Nanobody substitutions against a molybdenum-pterin-binding protein

The site on this molybdenum-pterin-binding protein from the Terrabacteria group consists of strands and adjoining loops, with nonpolar side chains set among charged and hydroxyl groups. A binder had to cover the nonpolar patches while compensating the polar groups for any water it displaced. All structures here were modelled, so every effect on binding is a prediction rather than a measurement.

Target sequence: MKLSAGNQFAGTVAKVSEGAVNGIVSIDVNGTIVSSTISMSAIRELGLEPGKKAYAVVKATDVMVGRGEHLALSARTDNVREHHPEKI

Starting nanobody: QVQLQESGGGLVQAGGSLRLSCAASGRTSSIVYMGWFRQAPGKEREFVATILLSTGKPYYTDSVKGRFTISRDNAKNTVYLQMNSLKPDDTAVYYCAALDPSSGSVRLPSMYAYWGQGTQVTVSS

A model of the two together, with the target as the first chain:
């Protein structure tokens, strides 16, 4: 498979959070977690499970640049308490 | 619904060693990393070490590399911090923390959803 001038980060699958149609794959890239939502069929086809090697692949044009100590790259940084699955 | 309990803190002379333990209980299956932060009086809580539970891959802050070793025992849901060659600057309350799946740096305290109550480590000269 050939990818155009993209960013390819080698990492380790940290977790797969399965859903009915899609799952969330969290990849540890040297202490940075990159998360991707992909279909459950892709997860099964690629054999993704915790501990497996995988790449986080991001098109260069999809990468945003920010500066500052307080930049939040997504709205999830303070996921306040749920009474649901997190109680685990 | 994860509880973390630290143990193993205490008073030790400079150059000495301590081993901290942190046992996780409750719904631990969601936890991806477990690690240690520390906070000295008047300072912000700072990252010490964390470990990816699935592989055992560790990460350390620079000031402890070569002196501290983090390890895990998944059968006991426990992580350990072996602290060697302790210095007075290592004096702090050490907190165990556990990370649910999230995006961002595993070195940031804000990434960790669960925290222990802390254990005091005091290194005298």
């Amino acid at each position: 498979m050939k990818l155009s001038a993209g960013n390819q980060f080698a990492g380790t699958v940290a977790k797969v959070s399965e859903g009915a149609v899609n799952g969330i794959v969290s990849i540890d890239v040297n202490g940075t977690i990159v998360s991707s939502t992909i279909s459950m069929s892709a997860i099964r086809e690629l054999g993704l499970e915790p501990g497996k090697k995988a790449y986080a692949v991001v098109k260069a044009t999809d990468v945003m640049v920010g500066r500052g100590e307080h930049l939040a790259l997504s709205a999830r940084t303070d996921n306040v308490r749920e009474h649901h699955p997190e109680k685990i | 619904q994860v509880q973390l309990q630290e143990s193993g803190g205490g008073l030790v002379q400079a150059g000495g060693s301590l081993r901290l333990s942190c046992a996780a209980s409750g719904r631990t299956s969601s936890i991806v990393y477990m690690g240690w932060f520390r906070q000295a009086p008047g300072k912000e809580r700072e990252f010490v070490a964390t470990i990816l539970l699935s592989t055992g891959k560790p990460y350390y802050t620079d000031s402890v590399k070569g002196r501290f070793t983090i390890s895990r025992d998944n059968a006991k849901n426990t992580v350990y911090l072996q602290m060697n060659s302790l210095k007075p600057d290592d004096t702090a309350v050490y907190y165990c923390a556990a990370l649910d799946p999230s995006s961002g740096s595993v070195r940031l305290p804000s990434m960790y959803a669960y925290w222990g109550q802390g254990t005091q480590v005091t290194v005298s000269s």

Numbering runs sequentially along each chain and follows no antibody scheme. Substitutions always refer to the binder, and each candidate was built on the running best.

In the starting model, the binder's CDR1 lay over target A14 and K15, while Y33 in CDR1 and Y59 in CDR2 hydrogen-bonded to target D28. In CDR3, G104 and V106 paired backbone to backbone with target I33 and G31.

Candidate 1. S29D and M34A changed CDR1, where S29 made a backbone hydrogen bond to target K15 and M34 had no lasting contact. The best guess from the model was that binding was essentially unchanged, and the starting design remained the running best. The binder repositioned, D29 only grazed K15, and binder L52 left target D28. The added carboxylate formed no salt bridge with the lysine.

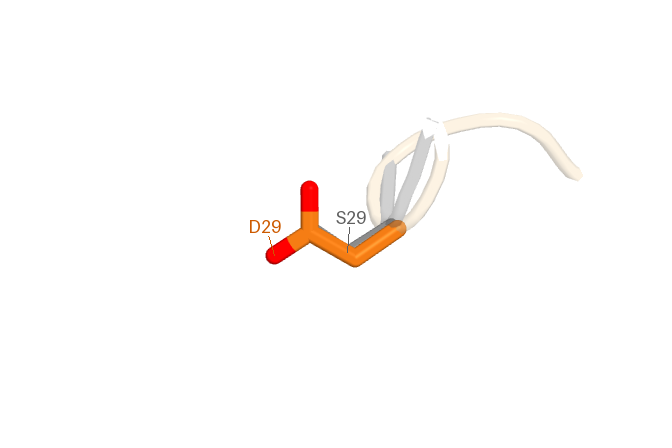
S29D with the old binder laid onto the new pose, the old side chain gray and the new one orange; target residues, blue in these close-ups, are too distant to be drawn here. Dashes in these pictures mark polar contacts in a single prediction; the text follows the consensus of the predictions, so the two can differ.

Candidate 2. Y59A removed a CDR2 ring that rested against target D28, N30 and G31 and hydrogen-bonded to D28 and the G31 backbone. The variant was expected to bind less tightly than the running best and was dropped. No reliable binding arrangement emerged. Alanine has neither the reach nor the hydroxyl of tyrosine, which probably cost the binder an anchor.

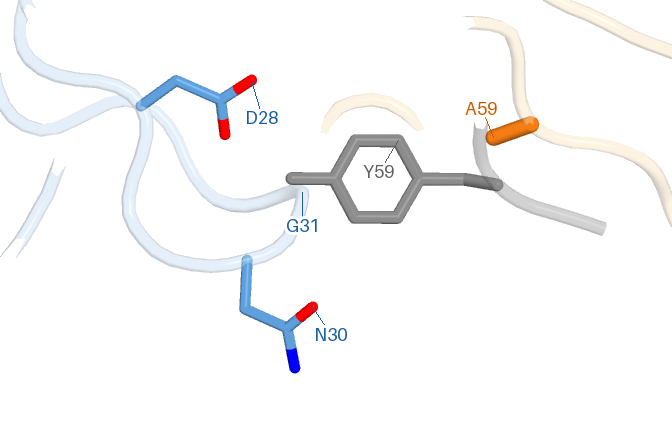
Y59A with target D28, N30 and G31.

Candidate 3. S54V replaced a CDR2 serine that just brushed target V13, P50 and G51. The predicted effect on binding was positive, and this became the running best. V54 settled against P50 and G51. A proline ring and a glycine offer a shallow, largely nonpolar surface, which valine's methyl groups likely covered better than a hydroxyl could.

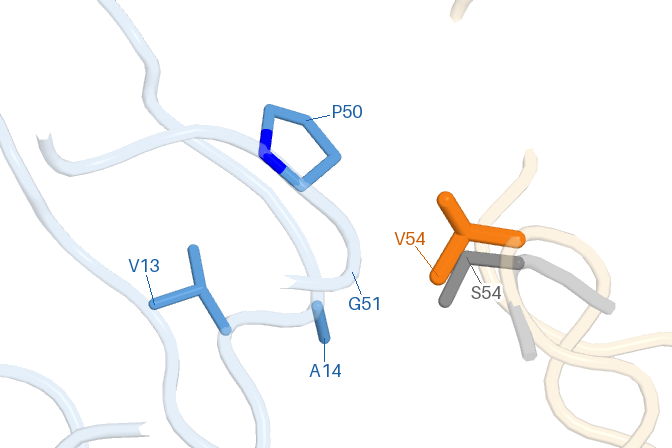
S54V with target V13, A14, P50 and G51.

Candidate 4. S105H and M111W enlarged CDR3 residues that had marginal contacts, S105 with target G31 and T32, and M111 with target I33. Modelled binding came out stronger than for the running best, and both were carried forward. H105 lay against T32, while W111 found no consistent partner. Binder D100 gained a salt bridge to target K15, and Y33 and P101 gained contact with target A14 and I33 respectively, although S29, L52 and L99 lost contacts. Covering T32 may have helped, but neither substitution was tested alone.

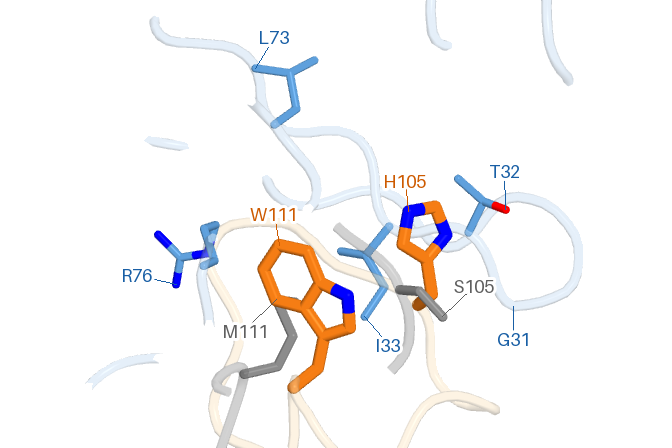
S105H and M111W with target G31, T32, I33, L73 and R76.

Candidate 5. V32T and D100P altered the CDR1 valine lying over target A14 and K15 and the CDR3 aspartate paired with K15. The predicted verdict was a severely impaired binder, which was set aside. T32 of the binder kept only the K15 contact, P100 made none that lasted, and binder S102 lost a backbone hydrogen bond to target S26. Some starting contacts returned, but they apparently could not offset the poorer cover of A14 and the loss of a polar partner at position 100.

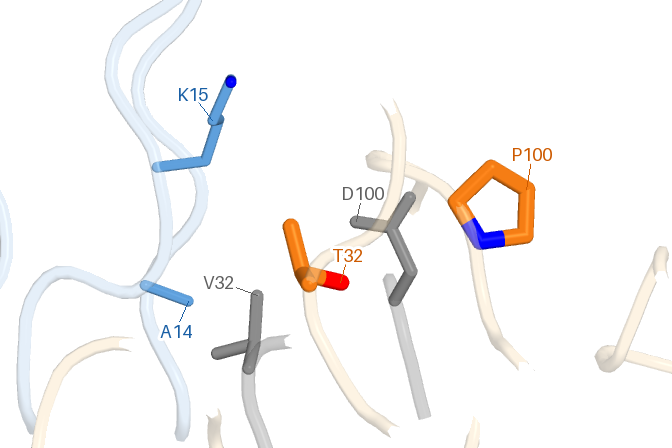
V32T and D100P with target A14 and K15.

Candidate 6. Y59R exchanged the tyrosine bonded to target D28 and the G31 backbone for arginine. The model's guess was that this greatly weakened binding, so Y59 stayed. The complex could not be placed with confidence. Arginine might pair with D28 in principle, but its flexible chain probably could not reproduce a rigid ring holding a hydroxyl in position beside target N30 and G31.

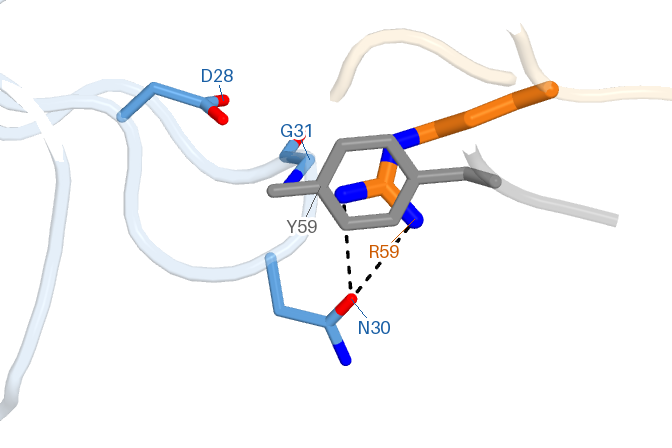
Y59R with target D28, N30 and G31.

Candidate 7. V32S, G104K and S110A changed the valine over target A14 and K15, the glycine paired with the target I33 backbone, and a CDR3 serine with no regular partner. The variant was predicted to bind far less tightly than the running best and was discarded. K104 preserved the backbone bond, but S32 scarcely reached A14 and K15, A110 only grazed target R76, and binder S102 let go of target S26. Lost nonpolar cover at position 32 was one plausible cause among the three substitutions.

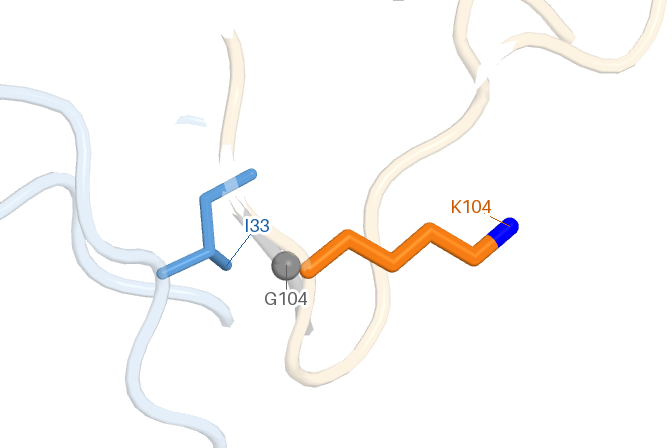
G104K with target I33.

Candidate 8. D100S and G104A replaced the salt-bridge partner of target K15 and the glycine bonded to target I33. The computed effect on binding was strongly negative, and neither was kept. The model gave no dependable complex. Serine may have been too short to serve K15, or alanine may have strained a turn that favored glycine.

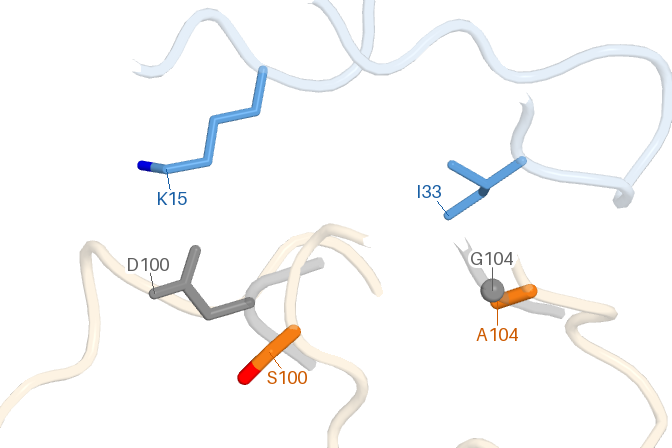
G104A and D100S with target K15 and I33.

Candidate 9. V32R, L99F and P101L enlarged the valine on target A14 and K15, a CDR3 leucine that skimmed target I33, and the proline resting on I33. Predicted binding came out much weaker than for the running best, which stood. No trustworthy arrangement was found. Arginine beside K15 could have been repelled, and removing proline could have loosened the loop, but these effects were not separated.

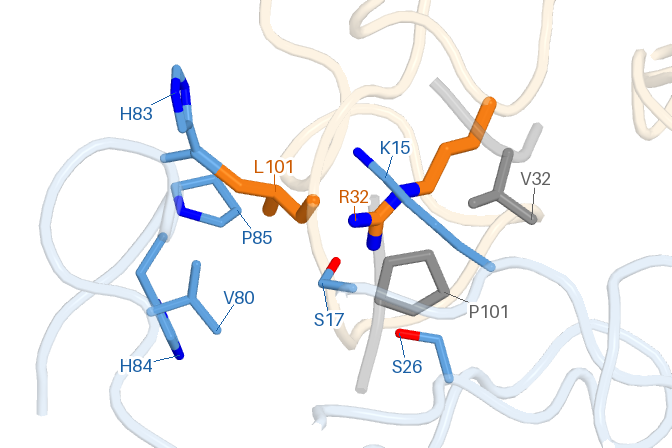
V32R and P101L with target residues including K15, S17, S26 and H84.

Candidate 10. T55Q, V106L and W111Y changed a CDR2 threonine at the fringe of target T12 and G51, the valine on target G31 and I33, and a tryptophan without a stable partner. The modelled verdict was a much poorer binder, and it went no further. Each new residue kept its predecessor's contact pattern, while the binder moved and its S102 gained a backbone hydrogen bond to target S35. The contacts did not explain the loss.

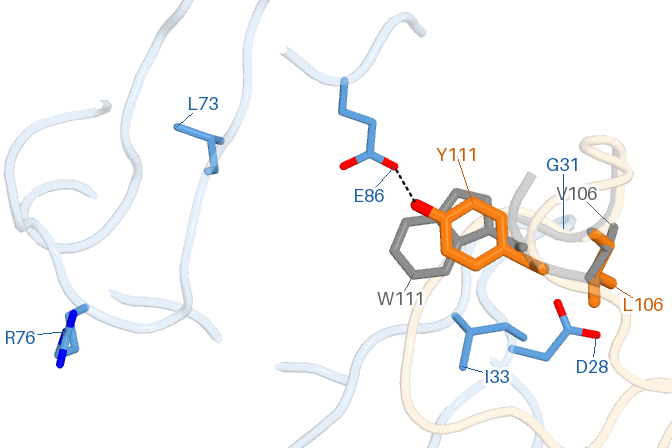
V106L and W111Y with target residues including G31, I33, L73 and R76.

Candidate 11. D100N, S102I and A113D, all in CDR3, replaced the aspartate paired with target K15, the serine whose backbone bonded to target S26, and an alanine with no persistent contact. The guess from modelling was that they strengthened binding, and all three entered the running best. In an adjusted orientation, N100 hydrogen-bonded to K15, and so did the backbone of binder P101. I102 kept the S26 bond, and D113 lightly touched target R81. Neutral partners seemed sufficient for K15, though no single substitution could take the credit.

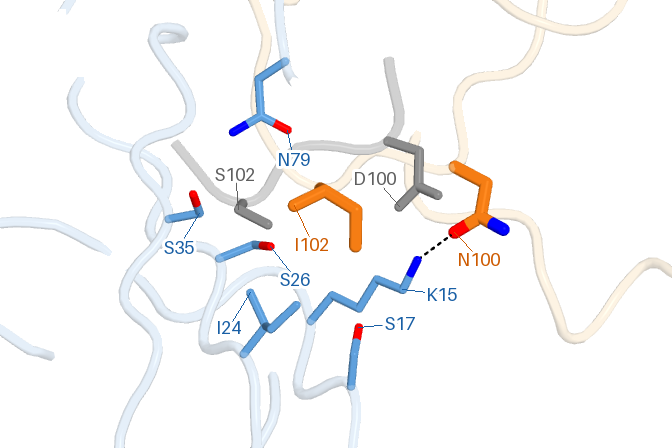
S102I and D100N with target residues including K15, S17, I24 and S26.

Candidate 12. Y59F and S110R removed the hydroxyl from the tyrosine bonded to target D28 and G31 and replaced a serine whose backbone now bonded to target R81. The variant was expected to bind much less tightly than the running best and was rejected. F59 still lay against target N30 and G31 but made no hydrogen bonds, and R110 only skirted R81. Binder Y33 and L52 also left target A14, and P101 lost its bond to target K15. The missing hydroxyl and repulsion between arginines were both credible causes.

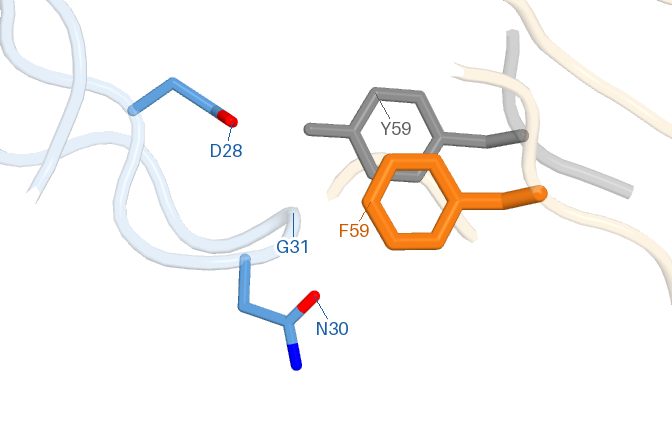
Y59F with target D28, N30 and G31.

Candidate 13. L108R put a charge in place of a CDR3 leucine that made no sustained contact. The predicted effect on binding was about neutral, and L108 was retained. R108 also stayed clear of the target, although binder W111 gained contact with target H84. The position probably lay outside the working interface.

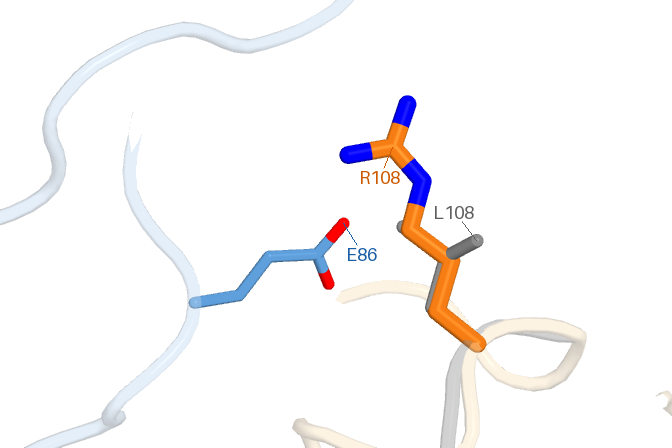
L108R with target E86, the old binder laid onto the new pose.

Candidate 14. I102S and H105S restored serines where the isoleucine backbone bonded to target S26 and the histidine covered target T32. Computed binding came out far weaker than for the running best, so neither reversion was kept. The binder shifted, S102 made backbone bonds to target S26 and S35, and S105 left T32 and only brushed target G31. The result suggested that at least one of the larger side chains mattered more than the added hydrogen bonding.

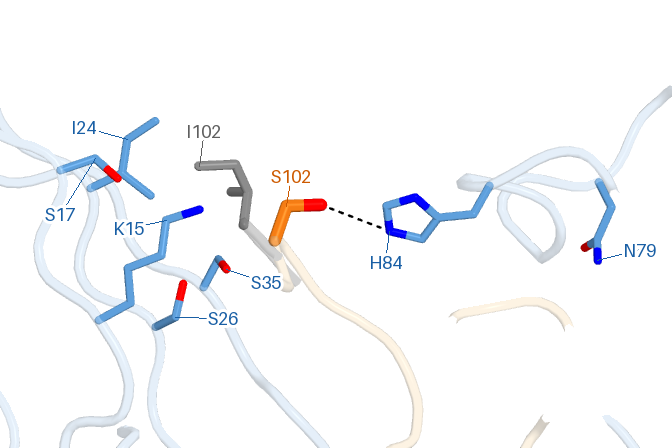
I102S with target residues including S17, I24, S26 and S35.

Candidate 15. S103L, V106H and W111Y changed a CDR3 serine lightly touching target I33 and S35, the valine on target G31 and I33, and the tryptophan now lying against target R81. The predicted verdict was a badly impaired binder, and the running best held. No convincing complex formed in the model. A polar ring at position 106 may have fitted poorly against I33, though the other substitutions could equally have contributed.

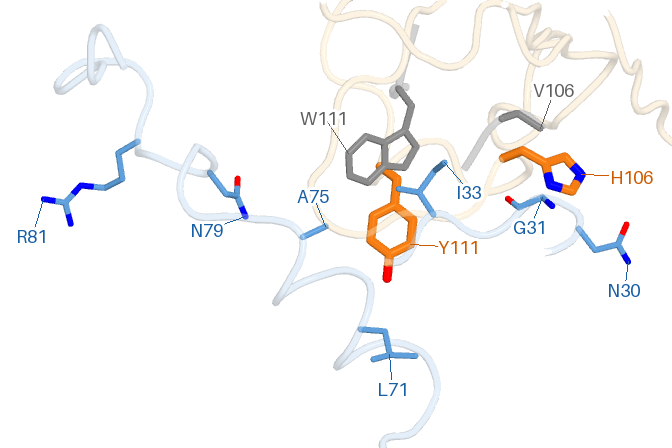
V106H and W111Y with target residues including N30, G31, I33 and R81.

Candidate 16. V32T, Y59V and S110D replaced the valine over target A14 and K15, the tyrosine at target D28, N30 and G31, and the serine bonded through its backbone to target R81. The modelled guess was that binding fell sharply, and none was adopted. The binder's placement was uncertain. Losing the tyrosine could have been enough, as in candidates 2 and 6, so little was learned about D110.

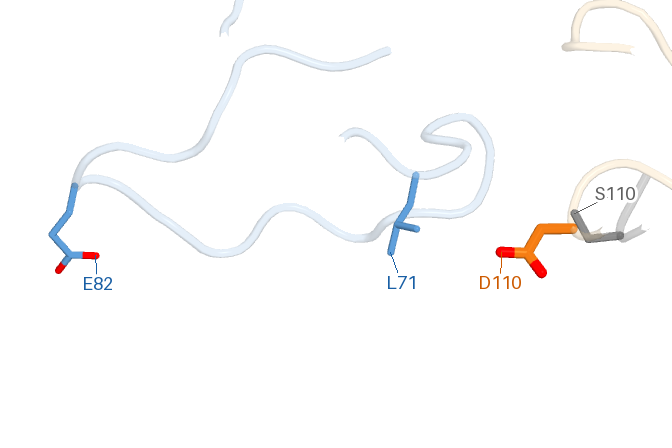
S110D with target L71 and E82.

Candidate 17. L99F and G104S changed the leucine at the edge of target I33 and the glycine paired with its backbone. The variant was predicted to bind far more loosely than the running best and was not kept. It yielded no reliable geometry. Added bulk may have disturbed CDR3 beside I33, but each position had only ever been changed alongside others.

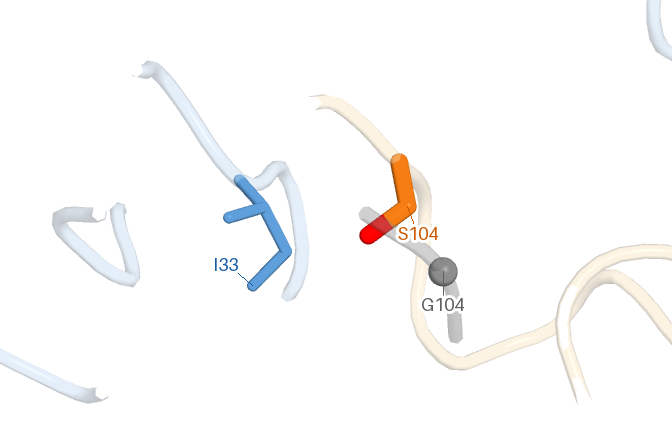
G104S with target I33.

Candidate 18. L52R replaced the CDR2 leucine resting on target A14. The computed effect on binding was strongly negative, so leucine remained. R52 kept that contact and hydrogen-bonded to the backbone of target V13 and A14. However, the binder moved, with its V32 leaving target K15, Y33 leaving A14 and V54 leaving target P50. Accommodating the long, charged side chain likely cost more in neighboring fit than the new bonds returned.

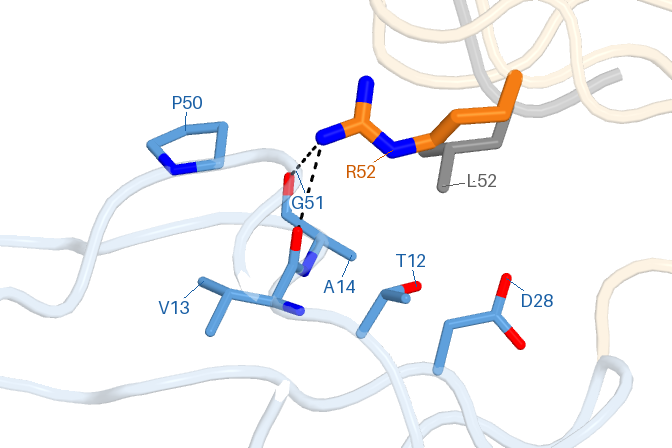
L52R with target residues including V13, A14, D28 and P50.

Candidate 19. I102Y placed an aromatic ring on the residue whose backbone bonded to target S26. Predicted binding came out much weaker than for the running best, and I102 stayed. Y102 kept the bond and reached target I24, while binder Y33 lost contact with target A14. The ring may have nudged the binder out of position, but the contacts explained little of so large a drop.

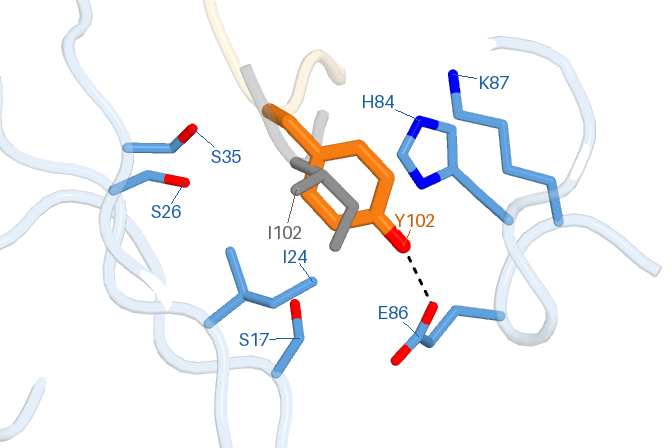
I102Y with target residues including S17, I24, S26 and S35.

The best design overall was candidate 11, carrying S54V, D100N, S102I, S105H, M111W and A113D. It was predicted to bind far better than the start, with a confidently modelled interface.

Final nanobody: QVQLQESGGGLVQAGGSLRLSCAASGRTSSIVYMGWFRQAPGKEREFVATILLVTGKPYYTDSVKGRFTISRDNAKNTVYLQMNSLKPDDTAVYYCAALNPISGHVRLPSWYDYWGQGTQVTVSS

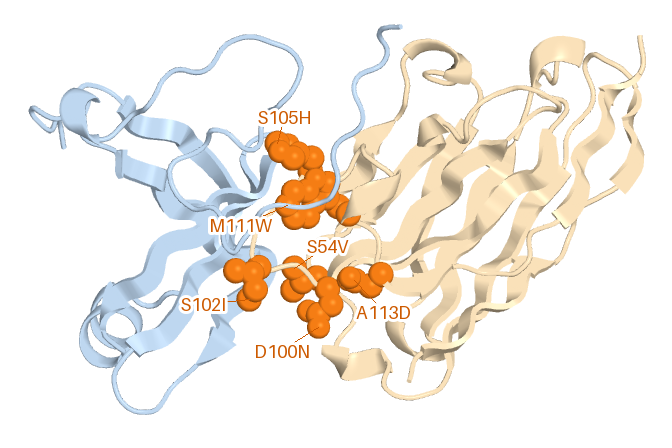
The final complex, with the target pale blue, the binder pale orange and the side chains that differ from the start as orange spheres.

The predictions favored tyrosine at binder position 59, hydrogen-bonding to target D28 and the G31 backbone, with Y33 also serving D28. They favored modest aliphatic side chains nearby: V32 and L52 over target A14, and V54 on target P50 and G51. In CDR3, backbone bonds carried much of the interface, running from binder P101, I102, G104, V106 and S110 to target K15, S26, I33, G31 and R81 respectively, while binder R107 bonded to the target N30 backbone. The preferred side chains there were a polar partner for target K15 at position 100, isoleucine at 102, histidine against target T32 at 105, valine against target I33 at 106 and tryptophan against target R81 at 111, though these were chiefly supported by combined substitutions.

The clearest things to avoid, on these predictions, were replacing Y59, arginine at 52 and tyrosine at 102. Polar residues at 32 and any side chain at 104 also looked unfavorable, but were never tested alone. Added contacts gave no predicted benefit in the candidates that lost nonpolar cover around target A14 with no other improvement to offset it.